# Varying a nanobody against a secretion system sorting domain protein

The target is a secretion system C-terminal sorting domain-containing protein from the Bacteroidota/Chlorobiota group.

Target sequence: MILTAATEIKKNIKPGFCLEQNDPNPFKKRTIIKINLPHRTRMTVIITNTYGKVIDKMIENTKDAGTYELEFIAEELPFGTYFCHVVADSFCESKEMELTK

Starting nanobody (VHH), numbered sequentially along the chain: QVQLQESGGGLVQPGGSLRLSCAASGTDVSEYPGGWYRQAPGKERELVASILDELFIRYAESVEGRFTISRDNVKNTLYLQMNSLKPEDTAMYYCRDLLRNSWGQGTQVTVSS

Structure prediction before any mutation:
């Protein structure tokens, strides 16, 4: 069973879009993904495996400007490489995440 | 080792259409998140359209309603259908594989009378 949880909202608005490397990485069960939106926009955040298969849809809606911390919880997933993909306005970036024992 | 090859660019009149293709080779993976970007002279490269999967497709506001991104997972090819082209669409167009962070070498689109 795959279970993920997303929590969001922090204080400071940074001047540009940013997708940070997940922390911790590698991770054993839980990791935090940080994303900055410089203005209100529709944001899509999904997690895929190395074949591009969607594992989780963490966010798909309009978000106000701000920094978001999303907790990815990898219940019952094979160890290995996963990708976090973010699209918001003109921003489209991905980060590789490594799930280990 | 993934290689991306764009094709389908060219010279077209305003109001015309072009279909860009991006063939991926060097992998057996056919479903990948990808996107099309463009860069006009003197401007920064900008995202035109992205497809994370068929449920998560996005377009730049300037092209929405005129451009359509799609992919053929059997042929391992990403497409950009460009309709109602305008002079401001003139740019070098690049495809990107988001899974492997790979870029093609680009195909030129020129919209001029």

Every structure here, and every gain, loss or tie in binding, is computed rather than measured.

## 1. Y32F and L52I

In the parent, the best design so far, CDR1 residue Y32 has no steady target contact, while L52 in CDR2 packs against target I46, H85 and V87. Predicted binding after Y32F and L52I is weaker.

The variant has no reliable pose, so its contacts are unknown. One change removes a hydroxyl and the other moves a branch nearer the backbone, and their effects cannot be separated here.

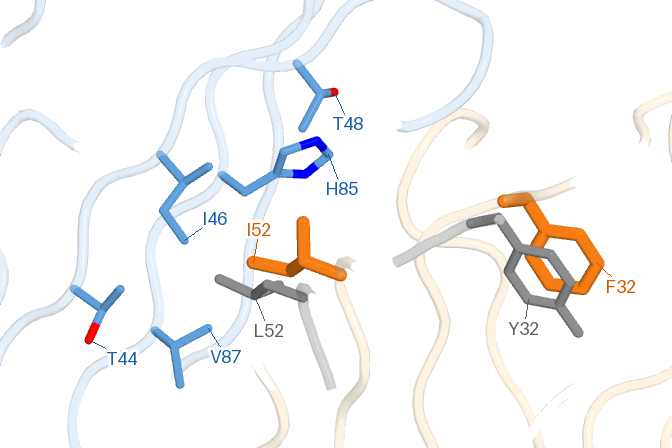
L52I and Y32F near target I46, H85 and V87, with old side chains gray, new ones orange and target residues blue. These views use one predicted model apiece and draw its polar contacts as dashes; only those that persist from model to model count as bonds in the text.

## 2. R58E, R96Y and L99F

The binder's R58 (CDR2) hydrogen-bonds to target T44 and the R42 backbone, packs on R42 and V87, and forms a salt bridge with E60. In CDR3, R96 bonds to the target's C92 backbone and pairs with E93, while L99 lies against target F83. In silico, R58E, R96Y and L99F should lower affinity.

No dependable complex emerges. Removing both arginines plausibly breaks their salt bridges, and the new glutamate may repel target E60.

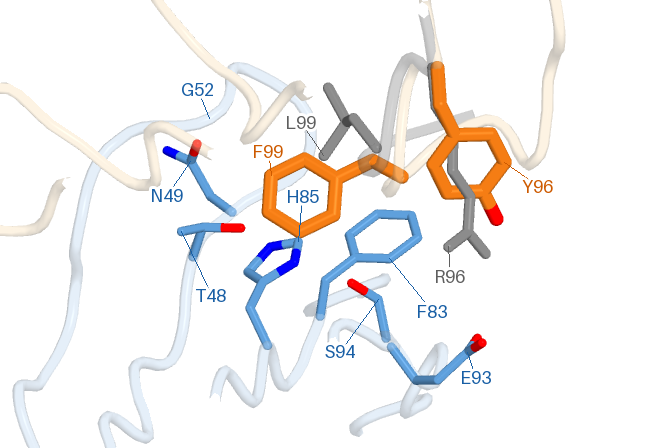
L99F and R96Y, laid onto the parent's pose, near target F83, H85 and E93.

## 3. L52Y and D53W

Both changes enlarge CDR2, where L52 meets target I46, H85 and V87, and D53 rests on target V54. Carrying L52Y and D53W, the variant is probably a weaker binder than the parent, by prediction.

Its placement is uncertain. Adjacent aromatic rings may be too bulky for a loop lying against the target's strands.

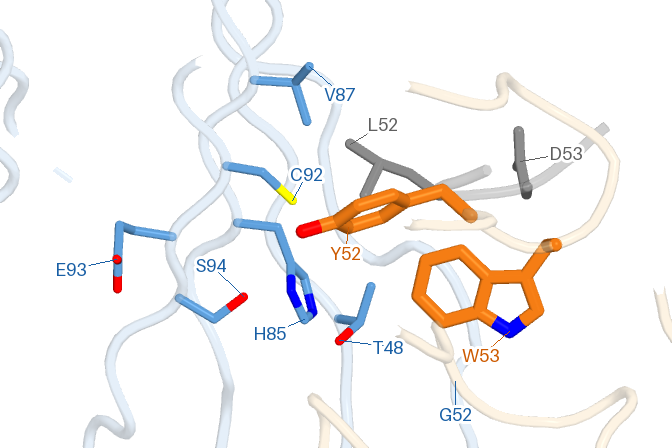
L52Y and D53W with target H85, V87 and C92.

## 4. L52I, D53G and R58K

The binder's L52 covers the target's I46 patch, D53 touches target V54, and R58 reaches target R42, T44, E60 and V87. My read of the prediction for L52I, D53G and R58K is a probable loss in affinity.

The binding mode is unresolved. Lysine keeps the charge but lacks arginine's flat hydrogen-bonding group, and glycine may loosen the loop.

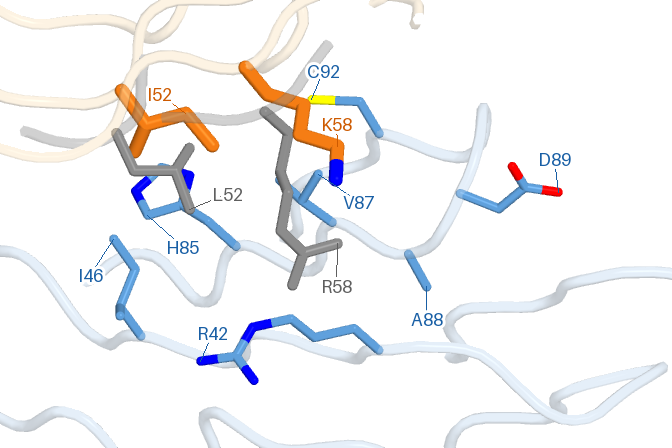
R58K and L52I near target R42, I46, H85 and V87.

## 5. L52I, F56Y and L98V

Near the binder's L52, F56 in CDR2 spreads across target T44, I46, K57 and E60. L98 in CDR3 packs on target C92. Computed binding after L52I, F56Y and L98V is about the same.

I52 keeps target I46 and H85 but loses V87. Y56 keeps target I46 and K57, exchanging T44 and E60 for V54, and V98 touches target E93 as well as C92. Elsewhere, binder V29 leaves target Y51, binder Y37 loses its bond to the target's C92 backbone, and binder R58 stops packing on target R42. Gains and losses may cancel, and isoleucine seems tolerable at 52 in this company. The parent stays.

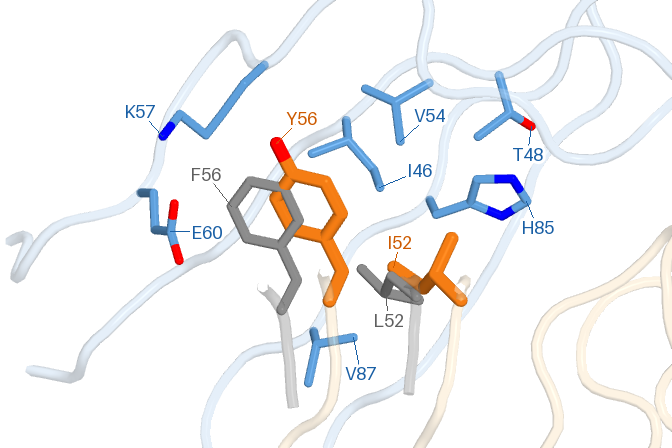
F56Y and L52I among target I46, V54, K57 and H85.

## 6. S50G, F56G and L98Y

S50 in CDR2 only grazes target V87 and C92, F56 covers the target surface around I46 and K57, and L98 meets target C92. In silico, S50G, F56G and L98Y should reduce affinity.

No trustworthy pose results. Stripping away the ring at 56 likely sacrifices considerable packing, though tyrosine could also crowd position 98.

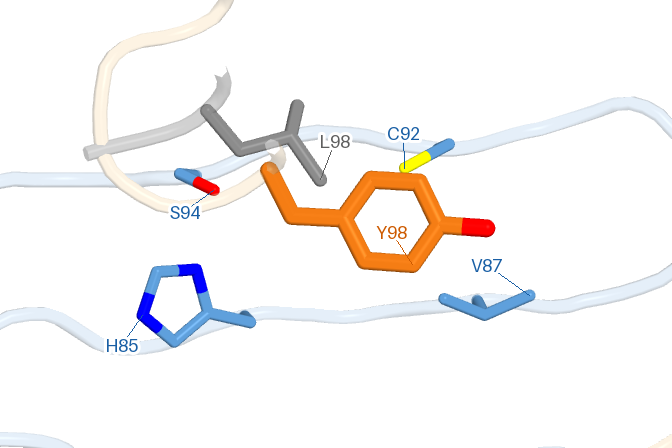
L98Y beside target H85, V87 and C92.

## 7. L98H and L99A

These CDR3 leucines pack on target C92 and F83, respectively. With L98H and L99A, the variant is predicted to bind less well than the parent.

It cannot be placed with confidence. Histidine is more polar and alanine much shorter, so both may weaken hydrophobic packing.

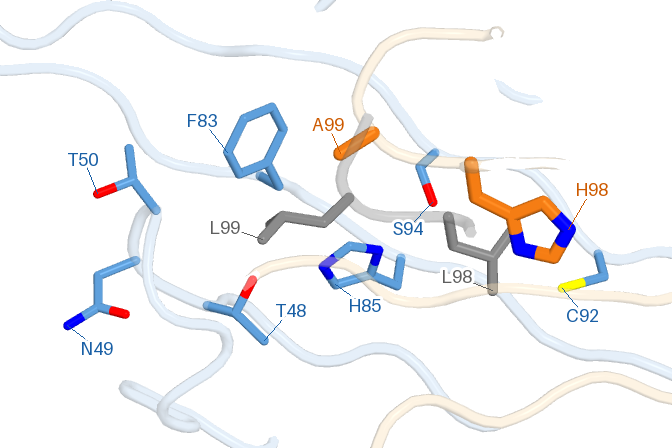
L99A and L98H near target F83, H85 and C92.

## 8. L52E, D53E and R58A

The binder's L52 and D53 touch nonpolar target residues, including I46 and V54, while R58 bonds to target R42, T44 and E60. For L52E, D53E and R58A, I read the prediction as a likely drop in affinity.

The complex is poorly defined. Burying glutamate against I46 and V87 of the target would be costly, and alanine cannot replace arginine's side-chain bonds.

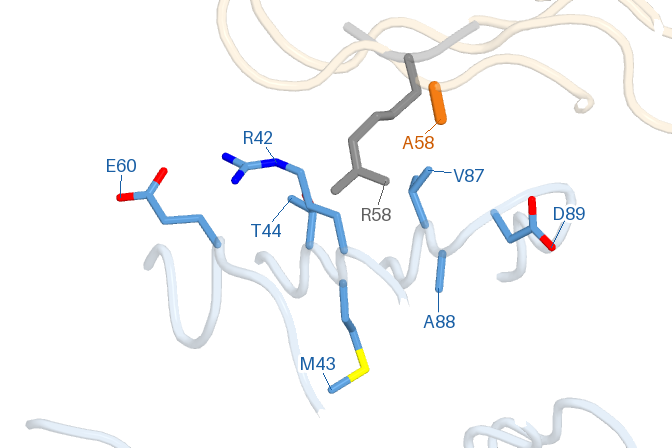
R58A with target R42, T44, E60 and V87.

## 9. L52I, F56W and L99N

The binder's L52 and F56 share target I46, and L99 contacts target F83. Modelled binding after L52I, F56W and L99N is weaker.

There is no firm pose to inspect. Since variant 5 accommodates I52, suspicion falls more on the bulky tryptophan, or on polar asparagine facing the target's phenyl ring.

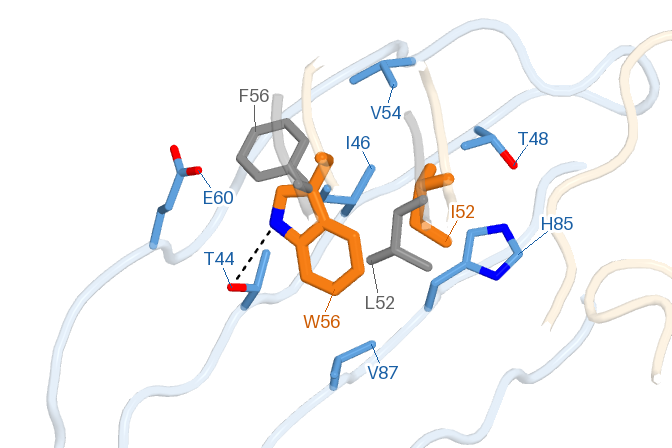
F56W and L52I near target T44, I46, V54 and H85.

## 10. L52I, R96P and L98A

L52 sits on the target's I46 patch. In CDR3, R96 bonds to target C92 and E93, and L98 packs on the same cysteine. In silico, L52I, R96P and L98A should weaken binding.

The orientation is uncertain. Proline removes the charge and may distort the base of CDR3, while alanine offers little packing surface.

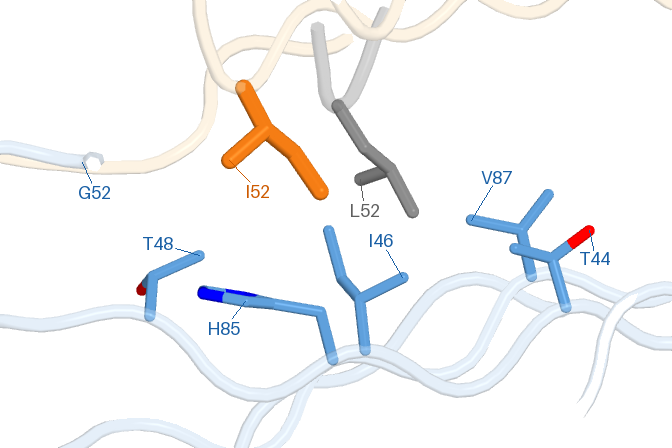
L52I beside target I46, H85 and V87.

## 11. E31F and L52Y

E31 in CDR1 brushes target Y51 and G52, and L52 packs on target I46, H85 and V87. Carrying E31F and L52Y, the variant is expected to be a weaker binder than the parent.

No convincing pose appears. Tyrosine at 52 recurs from variant 3, suggesting a poor fit, although it is never tested alone.

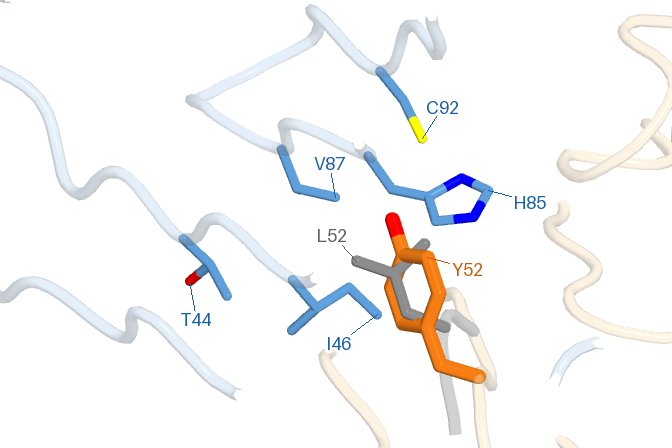
L52Y near target I46, H85 and V87.

## 12. L52K and R96A

The binder's L52 occupies a largely nonpolar site, and R96 pairs with target E93 and the C92 backbone. My reading of the prediction for L52K and R96A is that affinity probably falls.

Contacts cannot be assigned reliably. The pair adds a charge where it has no obvious partner and removes one that has a partner, and either could hurt.

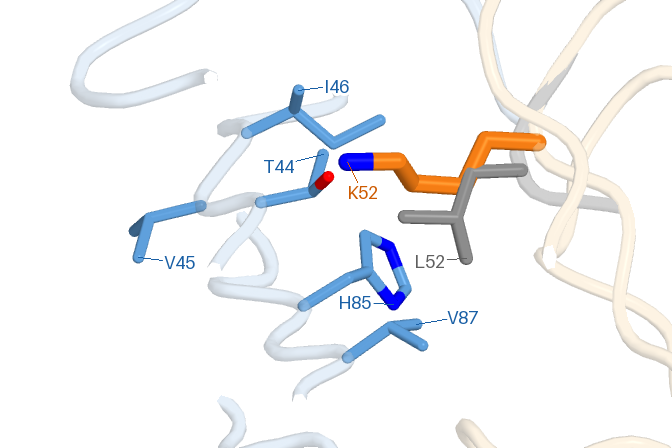
L52K, laid onto the parent's pose, near target I46, H85 and V87.

## 13. L52W and L99I

The binder's L52 lies against target I46, H85 and V87, and L99 against target F83. Predicted binding after L52W and L99I is weaker.

The variant lacks a settled pose. Isoleucine preserves size and hydrophobicity, so the large indole at 52 is the likelier cause.

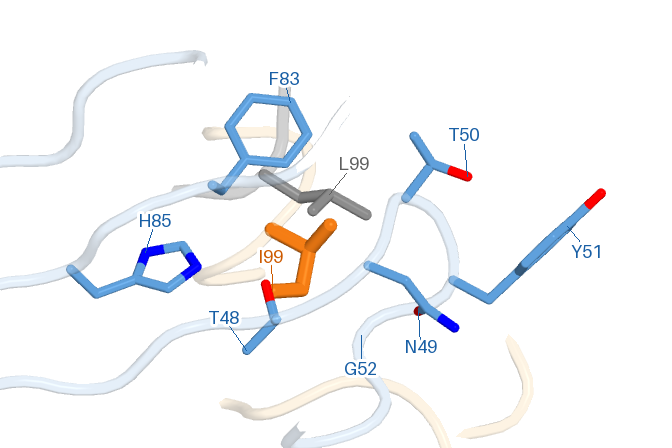
L99I near target T50, Y51 and F83.

## 14. P33A, S50K and L52M

P33 in CDR1 and L52 both pack on target H85, while S50 lightly touches target V87 and C92. In silico, P33A, S50K and L52M should lower affinity for the target.

No arrangement is well supported. Lysine may not fit where serine sits, and losing proline could relax CDR1, so methionine's own effect is unclear.

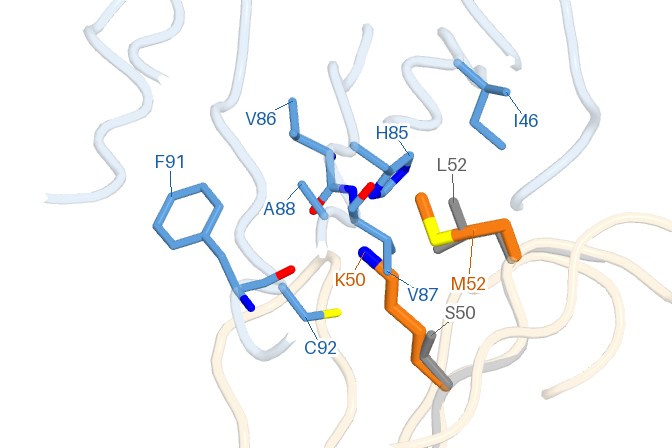
L52M and S50K, laid onto the parent's pose, near target H85, V87 and C92.

## 15. P33G, S50H and R58N

The binder's P33 meets target H85, S50 skims target V87 and C92, and R58 bonds to target R42, T44 and E60. With P33G, S50H and R58N, the variant probably binds more weakly than the parent in the prediction.

Its position is again doubtful. Asparagine lacks arginine's reach and charge, histidine may crowd the site, and glycine gives up proline's rigidity.

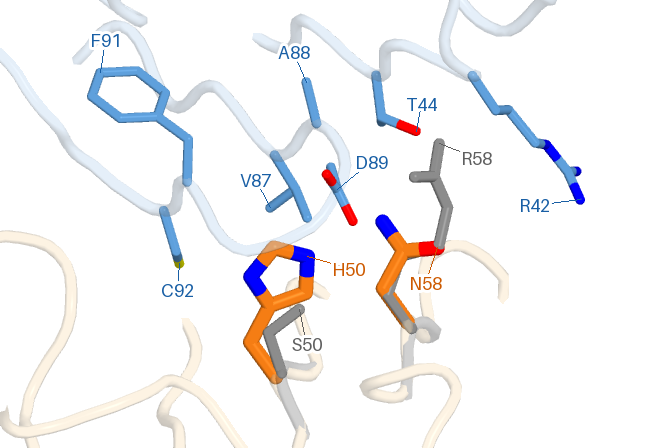
R58N and S50H, laid onto the parent's pose, near target R42, T44, V87 and C92.

## 16. D53S and L99V

The binder's D53 packs on target V54, and L99 on target F83. My read of the prediction for D53S and L99V is a probable gain in affinity.

S53 now only grazes target V54, V99 keeps target F83, and binder V29 loses target Y51. These contacts do not explain the gain. Removing a charge beside a nonpolar residue may help, as may a more compact fit against F83, but neither change is isolated. Both carry forward in the new parent.

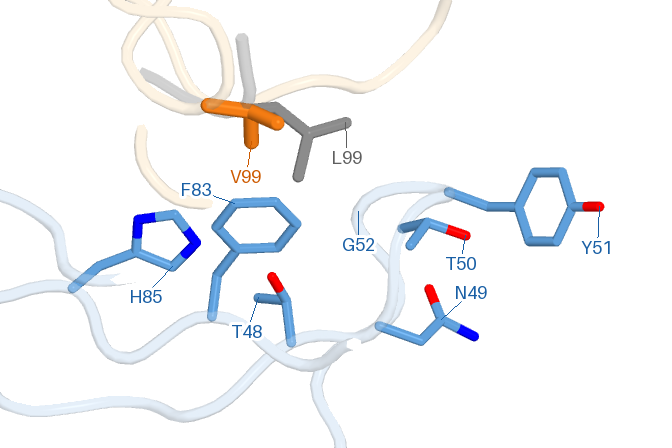
L99V beside target T50, Y51 and F83.

## 17. S30V, Y32A and L98M

In this parent, S30 in CDR1 brushes target Y51. Y32 now packs on target T50 and Y51 and hydrogen-bonds to the T50 backbone, while L98 rests on target C92. Computed binding after S30V, Y32A and L98M is about the same.

V30 still only brushes target Y51, and A32 just skims target Y51 and G52. M98 spreads over target H85, C92 and E93, perhaps offsetting the lost tyrosine contacts. The parent is kept.

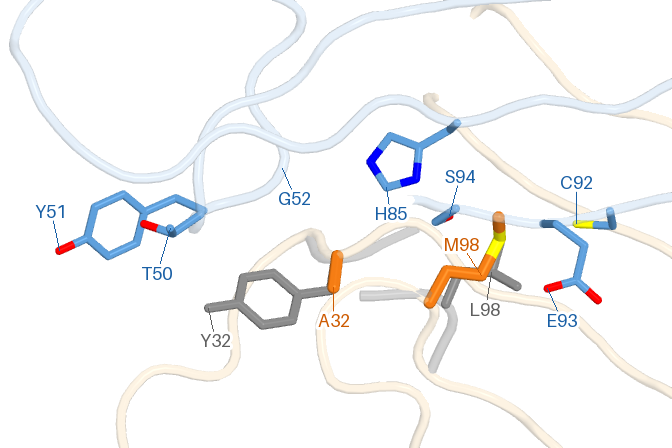
L98M and Y32A with target T50, Y51, H85, C92 and E93.

## 18. V29A, L98V and N101Q

Neither V29 in CDR1 nor N101 in CDR3 touches the target steadily, and L98 packs on target C92. In silico, V29A, L98V and N101Q should raise affinity by a large margin.

A29 and Q101 also make no lasting contact, while V98 packs on target C92 and E93. Elsewhere, binder E31 gains packing on target Y51 and binder Y32 on target F83, and framework L47 forms a backbone hydrogen bond to target S90. The binder may be seating itself better overall. L98V also appears in variant 5, which only ties, so it cannot take the credit alone. All three changes are kept.

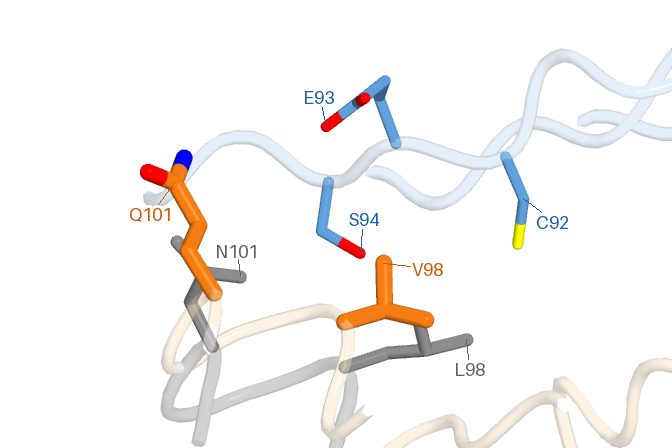
L98V and N101Q near target C92, E93 and S94.

## The resulting design

Variant 18 is the best overall, carrying V29A, D53S, L98V, L99V and N101Q. It is predicted to bind far better than the start, with a confidently modelled interface.

Final sequence: QVQLQESGGGLVQPGGSLRLSCAASGTDASEYPGGWYRQAPGKERELVASILSELFIRYAESVEGRFTISRDNVKNTLYLQMNSLKPEDTAMYYCRDVVRQSWGQGTQVTVSS

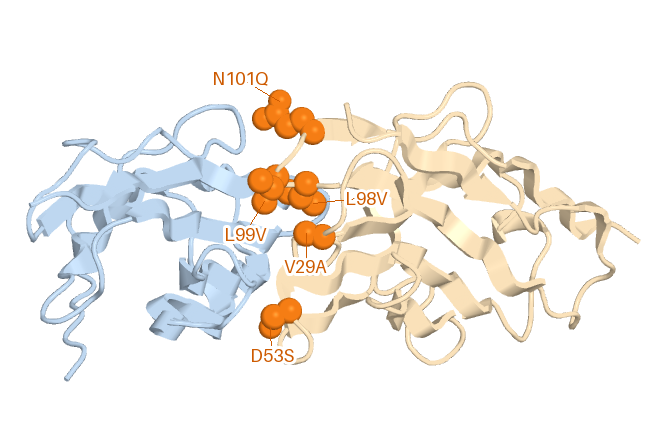
The whole final complex, with the target pale blue, the binder pale orange and side chains that differ from the start as orange spheres.

## What this target wants

The predictions favor a medium aliphatic residue at binder position 52, on target I46, H85 and V87, and a phenyl ring at 56, across target T44, I46, V54, K57 and E60. They favor arginine at 58, bonding to the target's R42 backbone, and at 96, engaging the target's C92 backbone and E93. Every variant replacing either arginine fares worse, although R58 no longer shows its salt bridge to target E60 in the final design.

Compact valines suit binder positions 98 and 99, facing target C92 and E93 and target F83 respectively, and small, neutral serine suits 53. Binder E31, Y32 and P33 add packing on target Y51, T50, F83 and H85, while L47 holds target S90.

The predictions argue against charged or aromatic residues at 52, glycine or tryptophan at 56, polar residues at 98 and 99, and replacing P33 or S50. Because changes always come in groups, these are tendencies, and no single substitution's effect is established.